# Swap by swap: a nanobody against a bacterial monooxygenase

The target is a bacterial antibiotic biosynthesis monooxygenase.

Target sequence: MTFIVNTAWKHDSSIDWEKMQNGLNEVMSKSVPGCSVQWFEIDEHTHGSVATFPNKAAYDEMTNLRNNHRKEATDSGIKMIYEVIGHLKAEGKS

Starting nanobody, numbered sequentially along the chain: QVQLQESGGGLVQAGGSLRLSCATSTHLSDILKAAWFRQAPGKEREFVAVLYAFYGRTDYANSVKNRFTISRDNAKNTVYLQMNSLKPEDTAVYYCAARLGKDTLGTQPKFANWGQGTQVTVSS

This is the structural model for those sequences.
Amino acid sequence: MTFIVNTAWKHDSSIDWEKMQNGLNEVMSKSVPGCSVQWFEIDEHTHGSVATFPNKAAYDEMTNLRNNHRKEATDSGIKMIYEVIGHLKAEGKS
Amino acid sequence: QVQLQESGGGLVQAGGSLRLSCATSTHLSDILKAAWFRQAPGKEREFVAVLYAFYGRTDYANSVKNRFTISRDNAKNTVYLQMNSLKPEDTAVYYCAARLGKDTLGTQPKFANWGQGTQVTVSS
Repeated sequence: MTFIVNTAWKHDSSIDWEKMQNGLNEVMSKSVPGCSVQWFEIDEHTHGSVATFPNKAAYDEMTNLRNNHRKEATDSGIKMIYEVIGHLKAEGKS
Repeated sequence: QVQLQESGGGLVQAGGSLRLSCATSTHLSDILKAAWFRQAPGKEREFVAVLYAFYGRTDYANSVKNRFTISRDNAKNTVYLQMNSLKPEDTAVYYCAARLGKDTLGTQPKFANWGQGTQVTVSS
């Protein structure tokens, strides 16, 4: 069952989206297959993230990598605002 | 563990420039952060610069800010330290360090991988 993680992050300086994209590309090249991550701009100092995992086991397998990256983000001046987590229960297509 | 090899050290006159290289044995995408430290004779090893690979953020010791720049070249699996406006006080052995994404959270988070160092000598 698809597992979804939504977070938002406050940056202490303006977001450099070219660097963000480059870093994300590199990490995703080594990620567990079937995972996806979308980052979106909320404002110049705030980004949101939607991460999708094929199941909770995939999310759990990534725990150490996820925690390390979150600690590095916090240490570098990028702090989590909120996190919500759940299973996909309904999906619409147009 | 990743293998780190520094190069580019040497003797340079004050006001000069030097670029250090740190070749890594693994893809830079496996590295969460890379840093440079330095140690002058009889002194403690001190922080110089850090690059956070995932977010592309950098930070510097106050003594080198605006003179030194940490960067990377993913195609070459290499981290650099560009050192400009060098001073005799910058004389030290410079070490490259890295933390990998797979390093265990159960230990105190610090740099687990270190190079052997390269000597930088700045003459007045």

All structures and binding outcomes here are computational predictions, and none has been measured.

## Round 1: T104D

The binder's T104 sits in CDR3 and makes no lasting contact with the target. As a result of T104D, predicted affinity increases, and this design becomes the reference, the one to beat. The aspartate has no steady partner on the target either, so the contacts don't explain the gain.

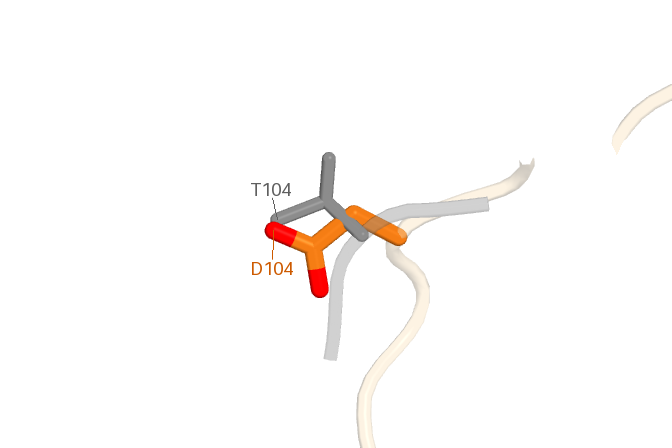
T104D, with the old binder laid onto the new pose: old side chains are gray, new ones orange and target residues blue, though none is near enough to draw here. Here and below, any dashes link polar atoms that lie close in one sampled model; the text counts only contacts that most of the models share.

## Round 2: Y55F

In CDR2, the binder's Y55 rests against the target's M20, W39, A73 and I78. The model flags Y55F as probably far looser than the reference, so tyrosine stays. The variant cannot be placed reliably on the target. Only a hydroxyl is gone, which suggests that this site wants some polarity despite its greasy neighbors.

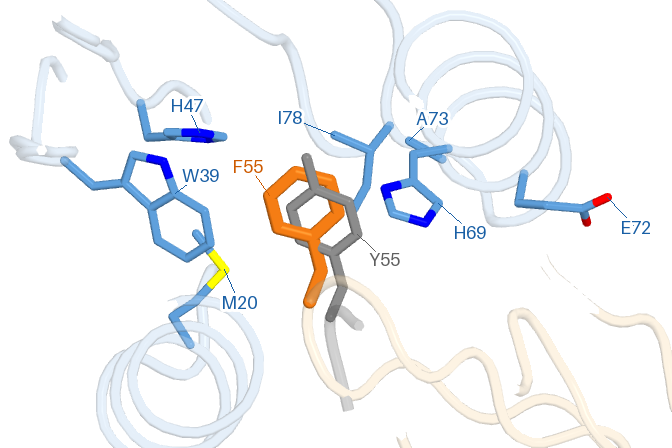
Y55F with target residues M20, W39, H69, A73 and I78.

## Round 3: K33R

The binder's K33, in CDR1, only grazes the target's D75 in the reference. K33R is predicted to enhance affinity and is carried forward.

Arginine lies against the target's E72 and D75 and forms salt bridges with both. Its broad charged tip probably spans these acids well enough to offset the like charge of nearby K71. Elsewhere, the binder's G56 gains a backbone hydrogen bond to the target's K19, while its N74 loses a hydrogen bond to E26.

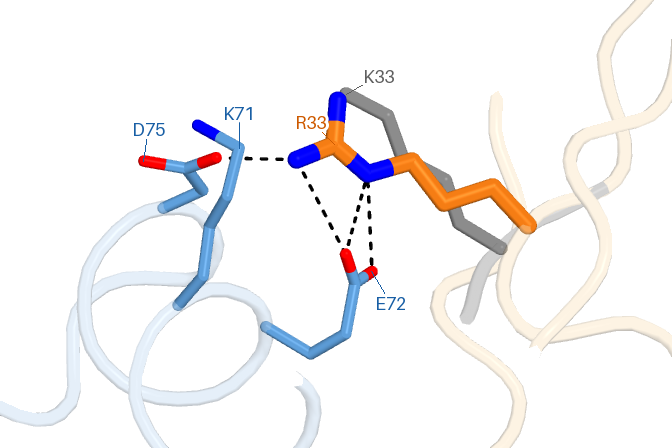
K33R with target residues K71, E72 and D75.

## Round 4: D30Q and F54Y

The binder's D30 (CDR1) brushes the target's K30, while F54 (CDR2) sits against G23, V27, W39 and H69. With D30Q and F54Y together, predicted affinity falls sharply, and neither is kept. No trustworthy pose emerges. A hydroxyl may fit poorly in that largely nonpolar patch, or the lost acid may matter, but the two swaps can't be separated.

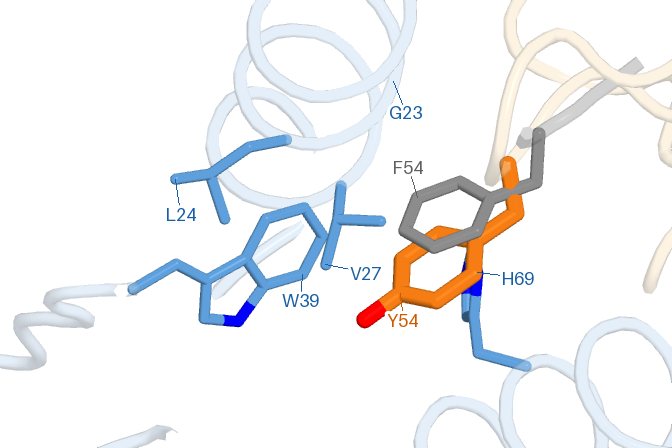
F54Y with target residues G23, V27, W39 and H69.

## Round 5: L105A

In CDR3, the binder's L105 leans on the target's N67, N68 and K71. L105A is computed to be probably indistinguishable from the reference, which stays as it is. Alanine reaches only K71, so the leucine's contact with these polar side chains seems to add little.

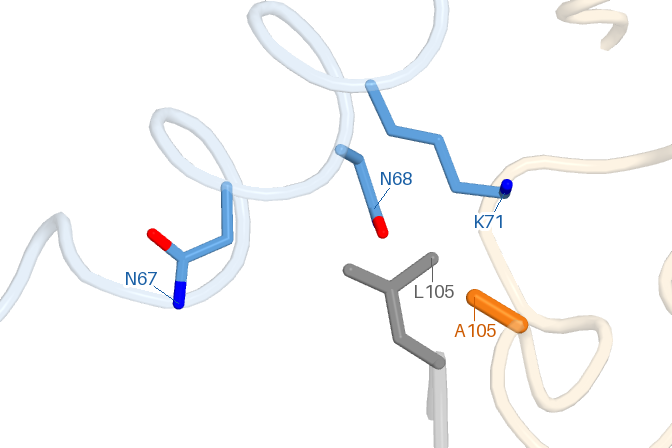
L105A with target residues N67, N68 and K71.

## Round 6: F54W

This swap enlarges the binder's ring beside the target's G23, V27, W39 and H69. The prediction for F54W is reduced affinity, so it is set aside. Tryptophan stays against V27 and H69 and hydrogen-bonds to H69, but loses G23 and W39. In this setting, the bigger ring may not settle where phenylalanine does.

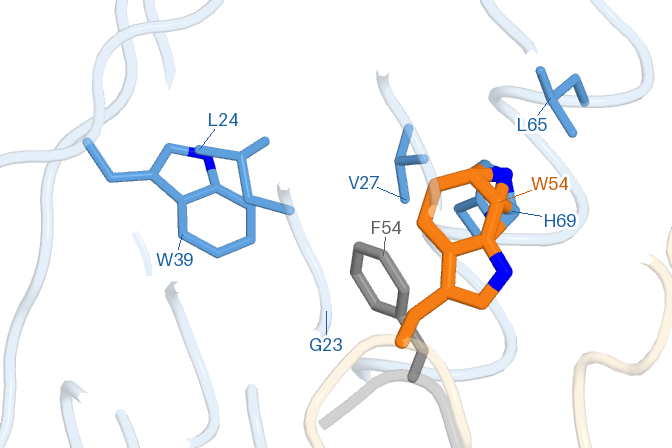
F54W with target residues G23, V27, W39 and H69.

## Round 7: F54W, G101L and L105A

F54W and L105A return alongside G101L in CDR3. In the reference, the binder's F54 meets the target's G23, V27, W39 and H69, G101 makes a backbone hydrogen bond to N68, and L105 touches N67, N68 and K71. As a result of the three swaps, predicted affinity rises, and all enter the reference.

W54 now lies against the target's V27, L65, N68, H69 and E72, and L101 against K30, L65 and N68. A105 has no steady contact, while the binder's Y52 gains a hydrogen bond to the backbone of the target's D75. Neither F54W nor L105A helped alone, so W54 and L101 may cooperate in covering the area around L65, though G101L is not isolated here.

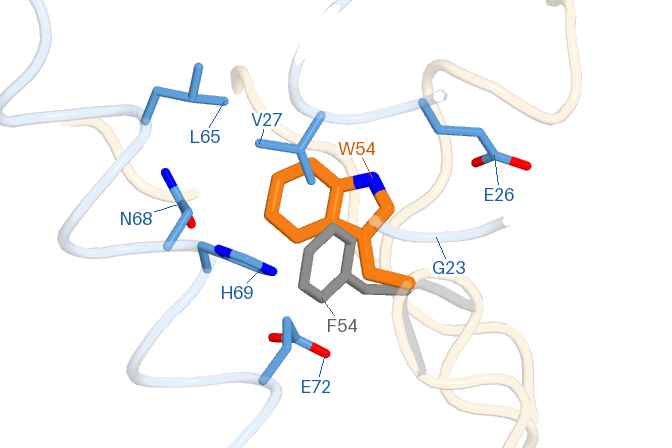
F54W with target residues V27, L65, N68, H69 and E72.

## Round 8: G56L and R57D

Both positions are in CDR2. The binder's G56 hydrogen-bonds through its backbone to the target's K19. R57 forms a salt bridge with D12, hydrogen-bonds to S13 and the S76 backbone, and rests on S76 and I78.

The pair is flagged as probably much looser than the reference and is dropped. The model finds no dependable pose. Aspartate could be repelled by D12, and leucine could strain a loop suited to glycine, so either may be responsible.

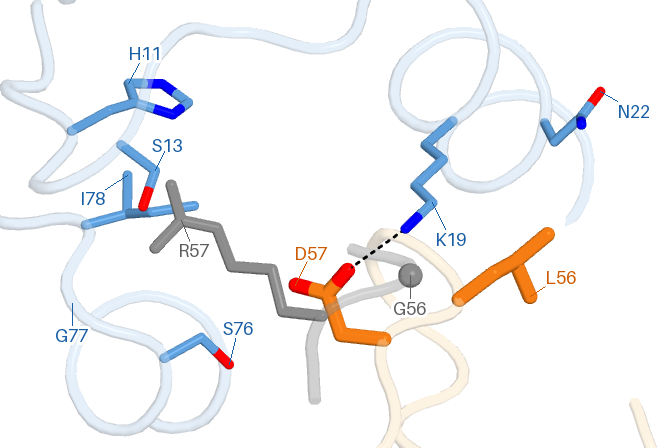
G56L and R57D with target residues S13, K19, S76 and I78.

## Round 9: Y55K

The binder's Y55 now touches the target's M20, H69, E72, A73 and I78, and hydrogen-bonds to H69. Y55K is predicted to reduce affinity severely, so tyrosine remains. The variant's placement is too uncertain to read contacts from. A flexible, charged chain is probably a poor substitute for a polar ring in this partly hydrophobic site.

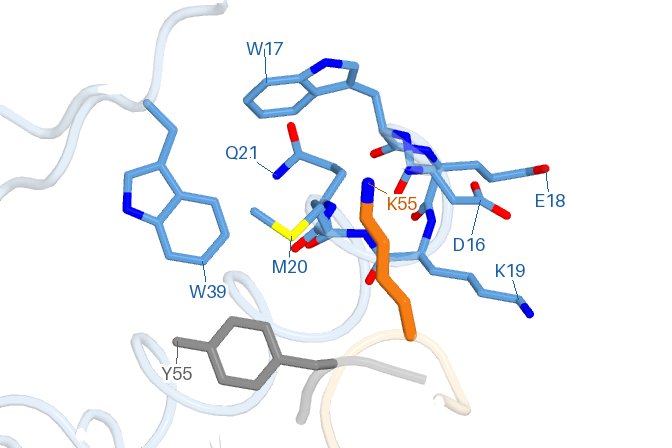
Y55K laid onto the earlier design's pose, with target residues including K19, M20 and W39.

## Round 10: L101K

The binder's L101 nestles against the target's K30, L65 and N68. With L101K, modelled affinity drops steeply, and the swap is discarded. Lysine finds a salt bridge to the target's E26, but it gives up leucine's packing and brings a positive charge close to K30. The new bridge apparently cannot cover those costs.

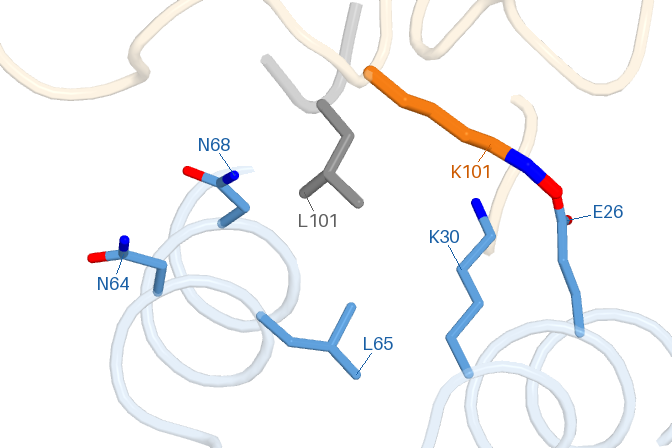
L101K with target residues E26, K30, L65 and N68.

## Round 11: L32V

In CDR1, the binder's L32 contacts the target's N68 and E72. L32V comes out as probably binding about as well as the reference, which is unchanged. Valine keeps E72 and lets go of N68, so a somewhat shorter hydrophobic side chain appears sufficient.

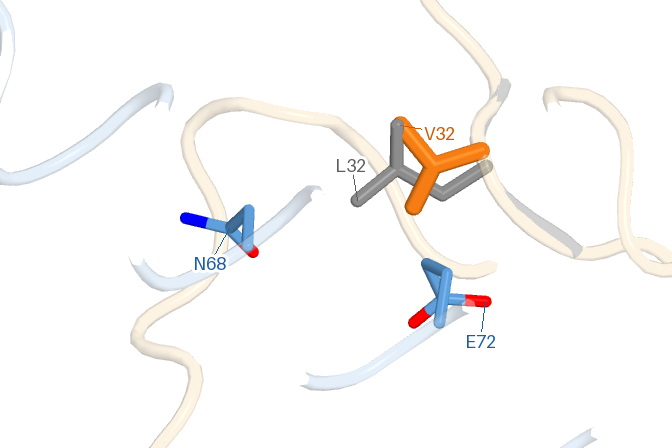
L32V with target residues N68 and E72.

## Round 12: W54F

This swap restores the binder's original ring, where W54 touches the target's V27, L65, N68, H69 and E72. W54F is predicted to lower affinity, so tryptophan stays.

Phenylalanine no longer reaches L65 or N68, and the binder's D30 loses a salt bridge to the target's K30. The preference is the opposite of round 6: with L101 and A105 present, the larger ring wins. The best residue at a position can depend on the rest of the binder.

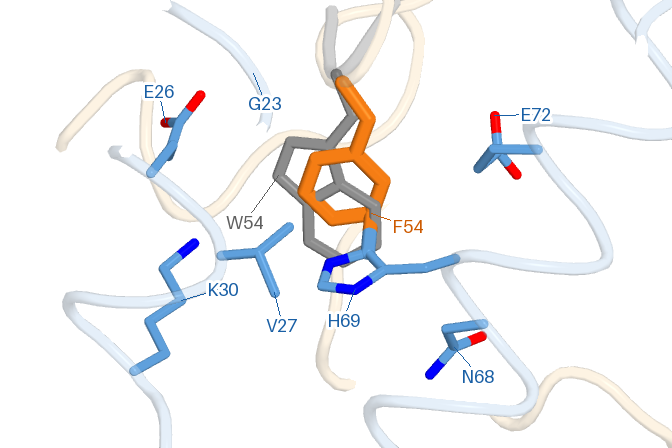
W54F with target residues V27, N68, H69 and E72.

## Round 13: W54V

Valine replaces the binder's large ring, which stretches from the target's V27 to L65 and E72. As a result of W54V, predicted affinity decreases, and the reference stands. Valine touches only H69, and the neighboring Y55 loses its hold on that histidine while picking up W39. The small side chain probably leaves too much of the patch uncovered.

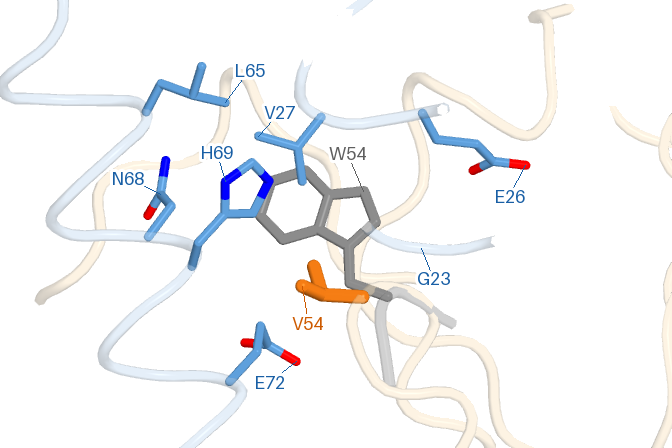
W54V with target residues V27, L65, N68, H69 and E72.

## Round 14: L32A

The binder's L32, against the target's N68 and E72, is cut back to alanine. L32A is flagged as probably looser than the reference and is not kept.

Like valine, alanine retains only E72, so direct contacts don't distinguish them. Here, though, the binder's Y55 also parts from E72, and L101 from N68. Some bulk at position 32 may help support the neighboring loops.

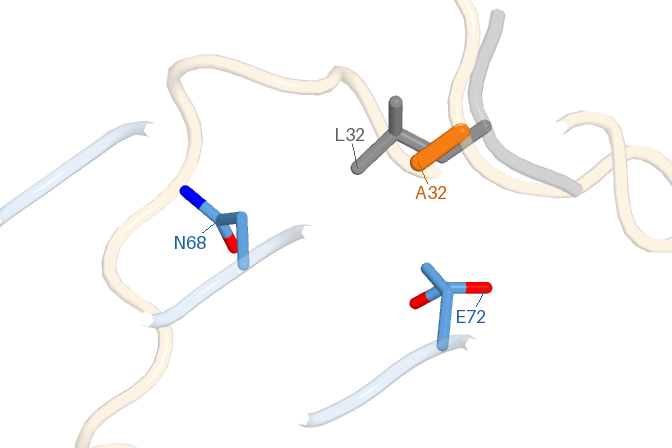
L32A with target residues N68 and E72.

## Round 15: R57S

This time the binder's R57, which engages the target's D12, S13, S76 and I78, changes alone. The prediction for R57S is a large loss of affinity, so arginine stays. Serine merely skims S76, and the salt bridge and hydrogen bonds are gone. Arginine's length and charge both appear to matter for reaching the D12 loop.

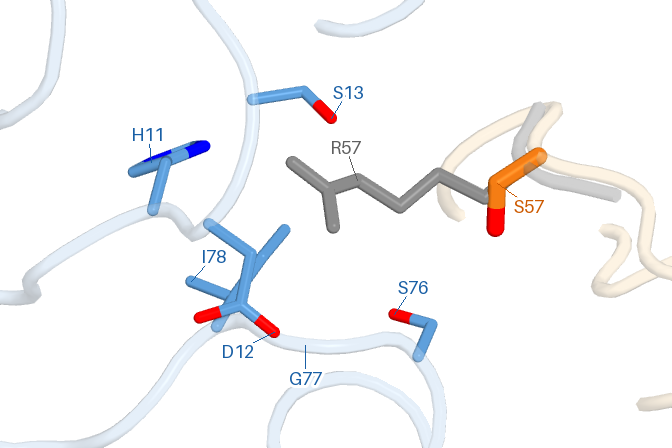
R57S with target residues D12, S13, S76 and I78.

## Round 16: L101R

Arginine takes the place of the binder's leucine beside the target's K30, L65 and N68. With L101R, computed affinity falls a long way, and leucine is retained. Arginine makes a backbone hydrogen bond to N68, but loses L65 and lies against the like-charged K30. As with lysine, positive charge seems a poor trade for hydrophobic contact here.

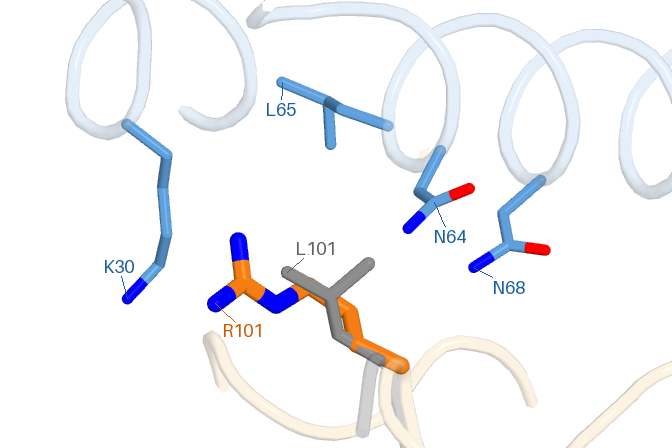
L101R with target residues K30, L65 and N68.

## Round 17: A53F

The binder's A53 is in CDR2 but has no steady contact with the target. A53F is flagged as probably tighter than the reference and is adopted. Phenylalanine also lacks a lasting target partner, and the salt bridge from the binder's D30 to the target's K30 disappears. The contacts don't account for this improvement.

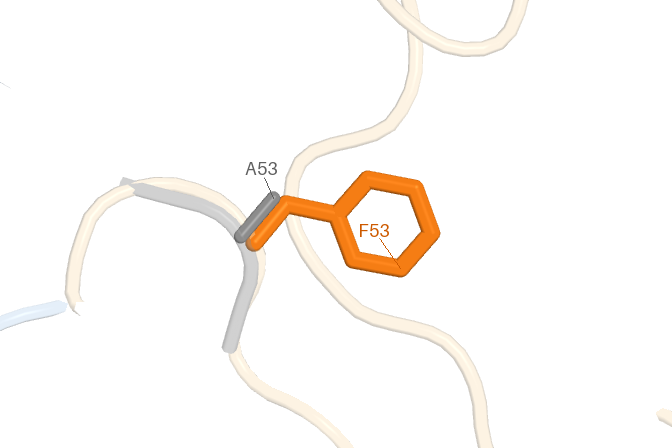
A53F, with no target residue close enough to draw.

## Round 18: Y55H and K110P

The binder's Y55 touches the target's M20, H69, E72, A73 and I78 and hydrogen-bonds to H69, while K110 in CDR3 has no regular contact. Together, Y55H and K110P are predicted to enhance affinity, and both are carried forward.

Histidine loses M20 but keeps the other contacts and the hydrogen bond, and the binder's R72 gains a salt bridge to the target's E26. Unlike phenylalanine or lysine, histidine preserves a ring with a polar group. Proline stays off the interface and might stiffen CDR3, so the credit can't be assigned to either swap.

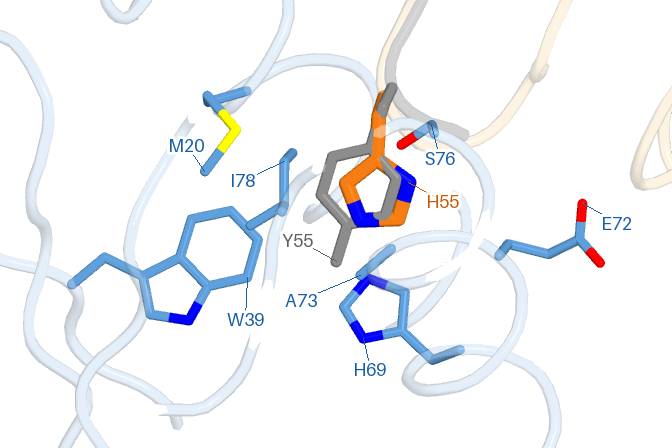
Y55H with target residues M20, H69, E72, A73 and I78.

## Round 19: S29E, Y52H and R57Y

The binder's S29 (CDR1) makes a backbone hydrogen bond to the target's K30. Y52 (CDR2) rests on D75 and S76 and bonds to the D75 backbone, while R57 holds D12, S13, S76 and I78.

As a result of these swaps, predicted affinity plunges, and none is kept. The model gives no credible pose. Losing R57 could be enough, judging by round 15, but the other swaps may contribute.

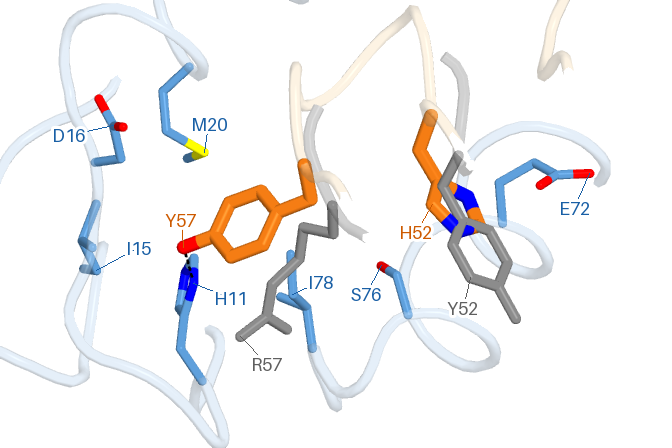
Y52H and R57Y with target residues including E72, S76 and I78.

## What this target wants

The best design is the one from round 18, carrying K33R, A53F, F54W, Y55H, G101L, T104D, L105A and K110P. It has a confidently modelled interface and is predicted to bind far better than the starting nanobody.

Final sequence: QVQLQESGGGLVQAGGSLRLSCATSTHLSDILRAAWFRQAPGKEREFVAVLYFWHGRTDYANSVKNRFTISRDNAKNTVYLQMNSLKPEDTAVYYCAARLLKDDAGTQPPFANWGQGTQVTVSS

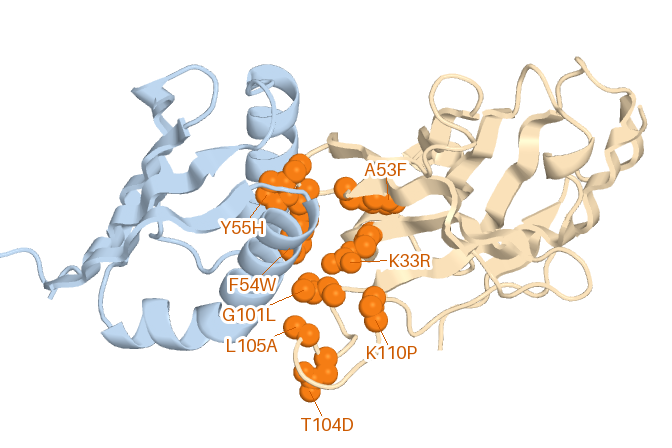
The final complex, with the target pale blue, the binder pale orange and side chains that differ from the start as orange spheres.

The predictions favor positive charge facing the target's acids. The binder's R57 ties down D12 and its surroundings, and R33 bridges E72 and D75. R99 and the framework's R72 add salt bridges to the target's E72 and E26, respectively, though neither was varied.

Around the target's V27, K30 and L65, the predictions favor hydrophobic bulk: leucine at binder position 101 and, in its company, tryptophan at 54. Position 55 appears to need a polar ring, tyrosine or histidine, beside the target's H69, A73 and I78. Position 32 does well with leucine or valine, while 105 can be small. F53 and D104 are favored for reasons the contacts don't reveal.

The changes to avoid, by these predictions, are replacing R57, putting positive charge at 101 near the target's K30, using phenylalanine or lysine at 55, trimming 32 to alanine, and shrinking W54 once L101 is in place.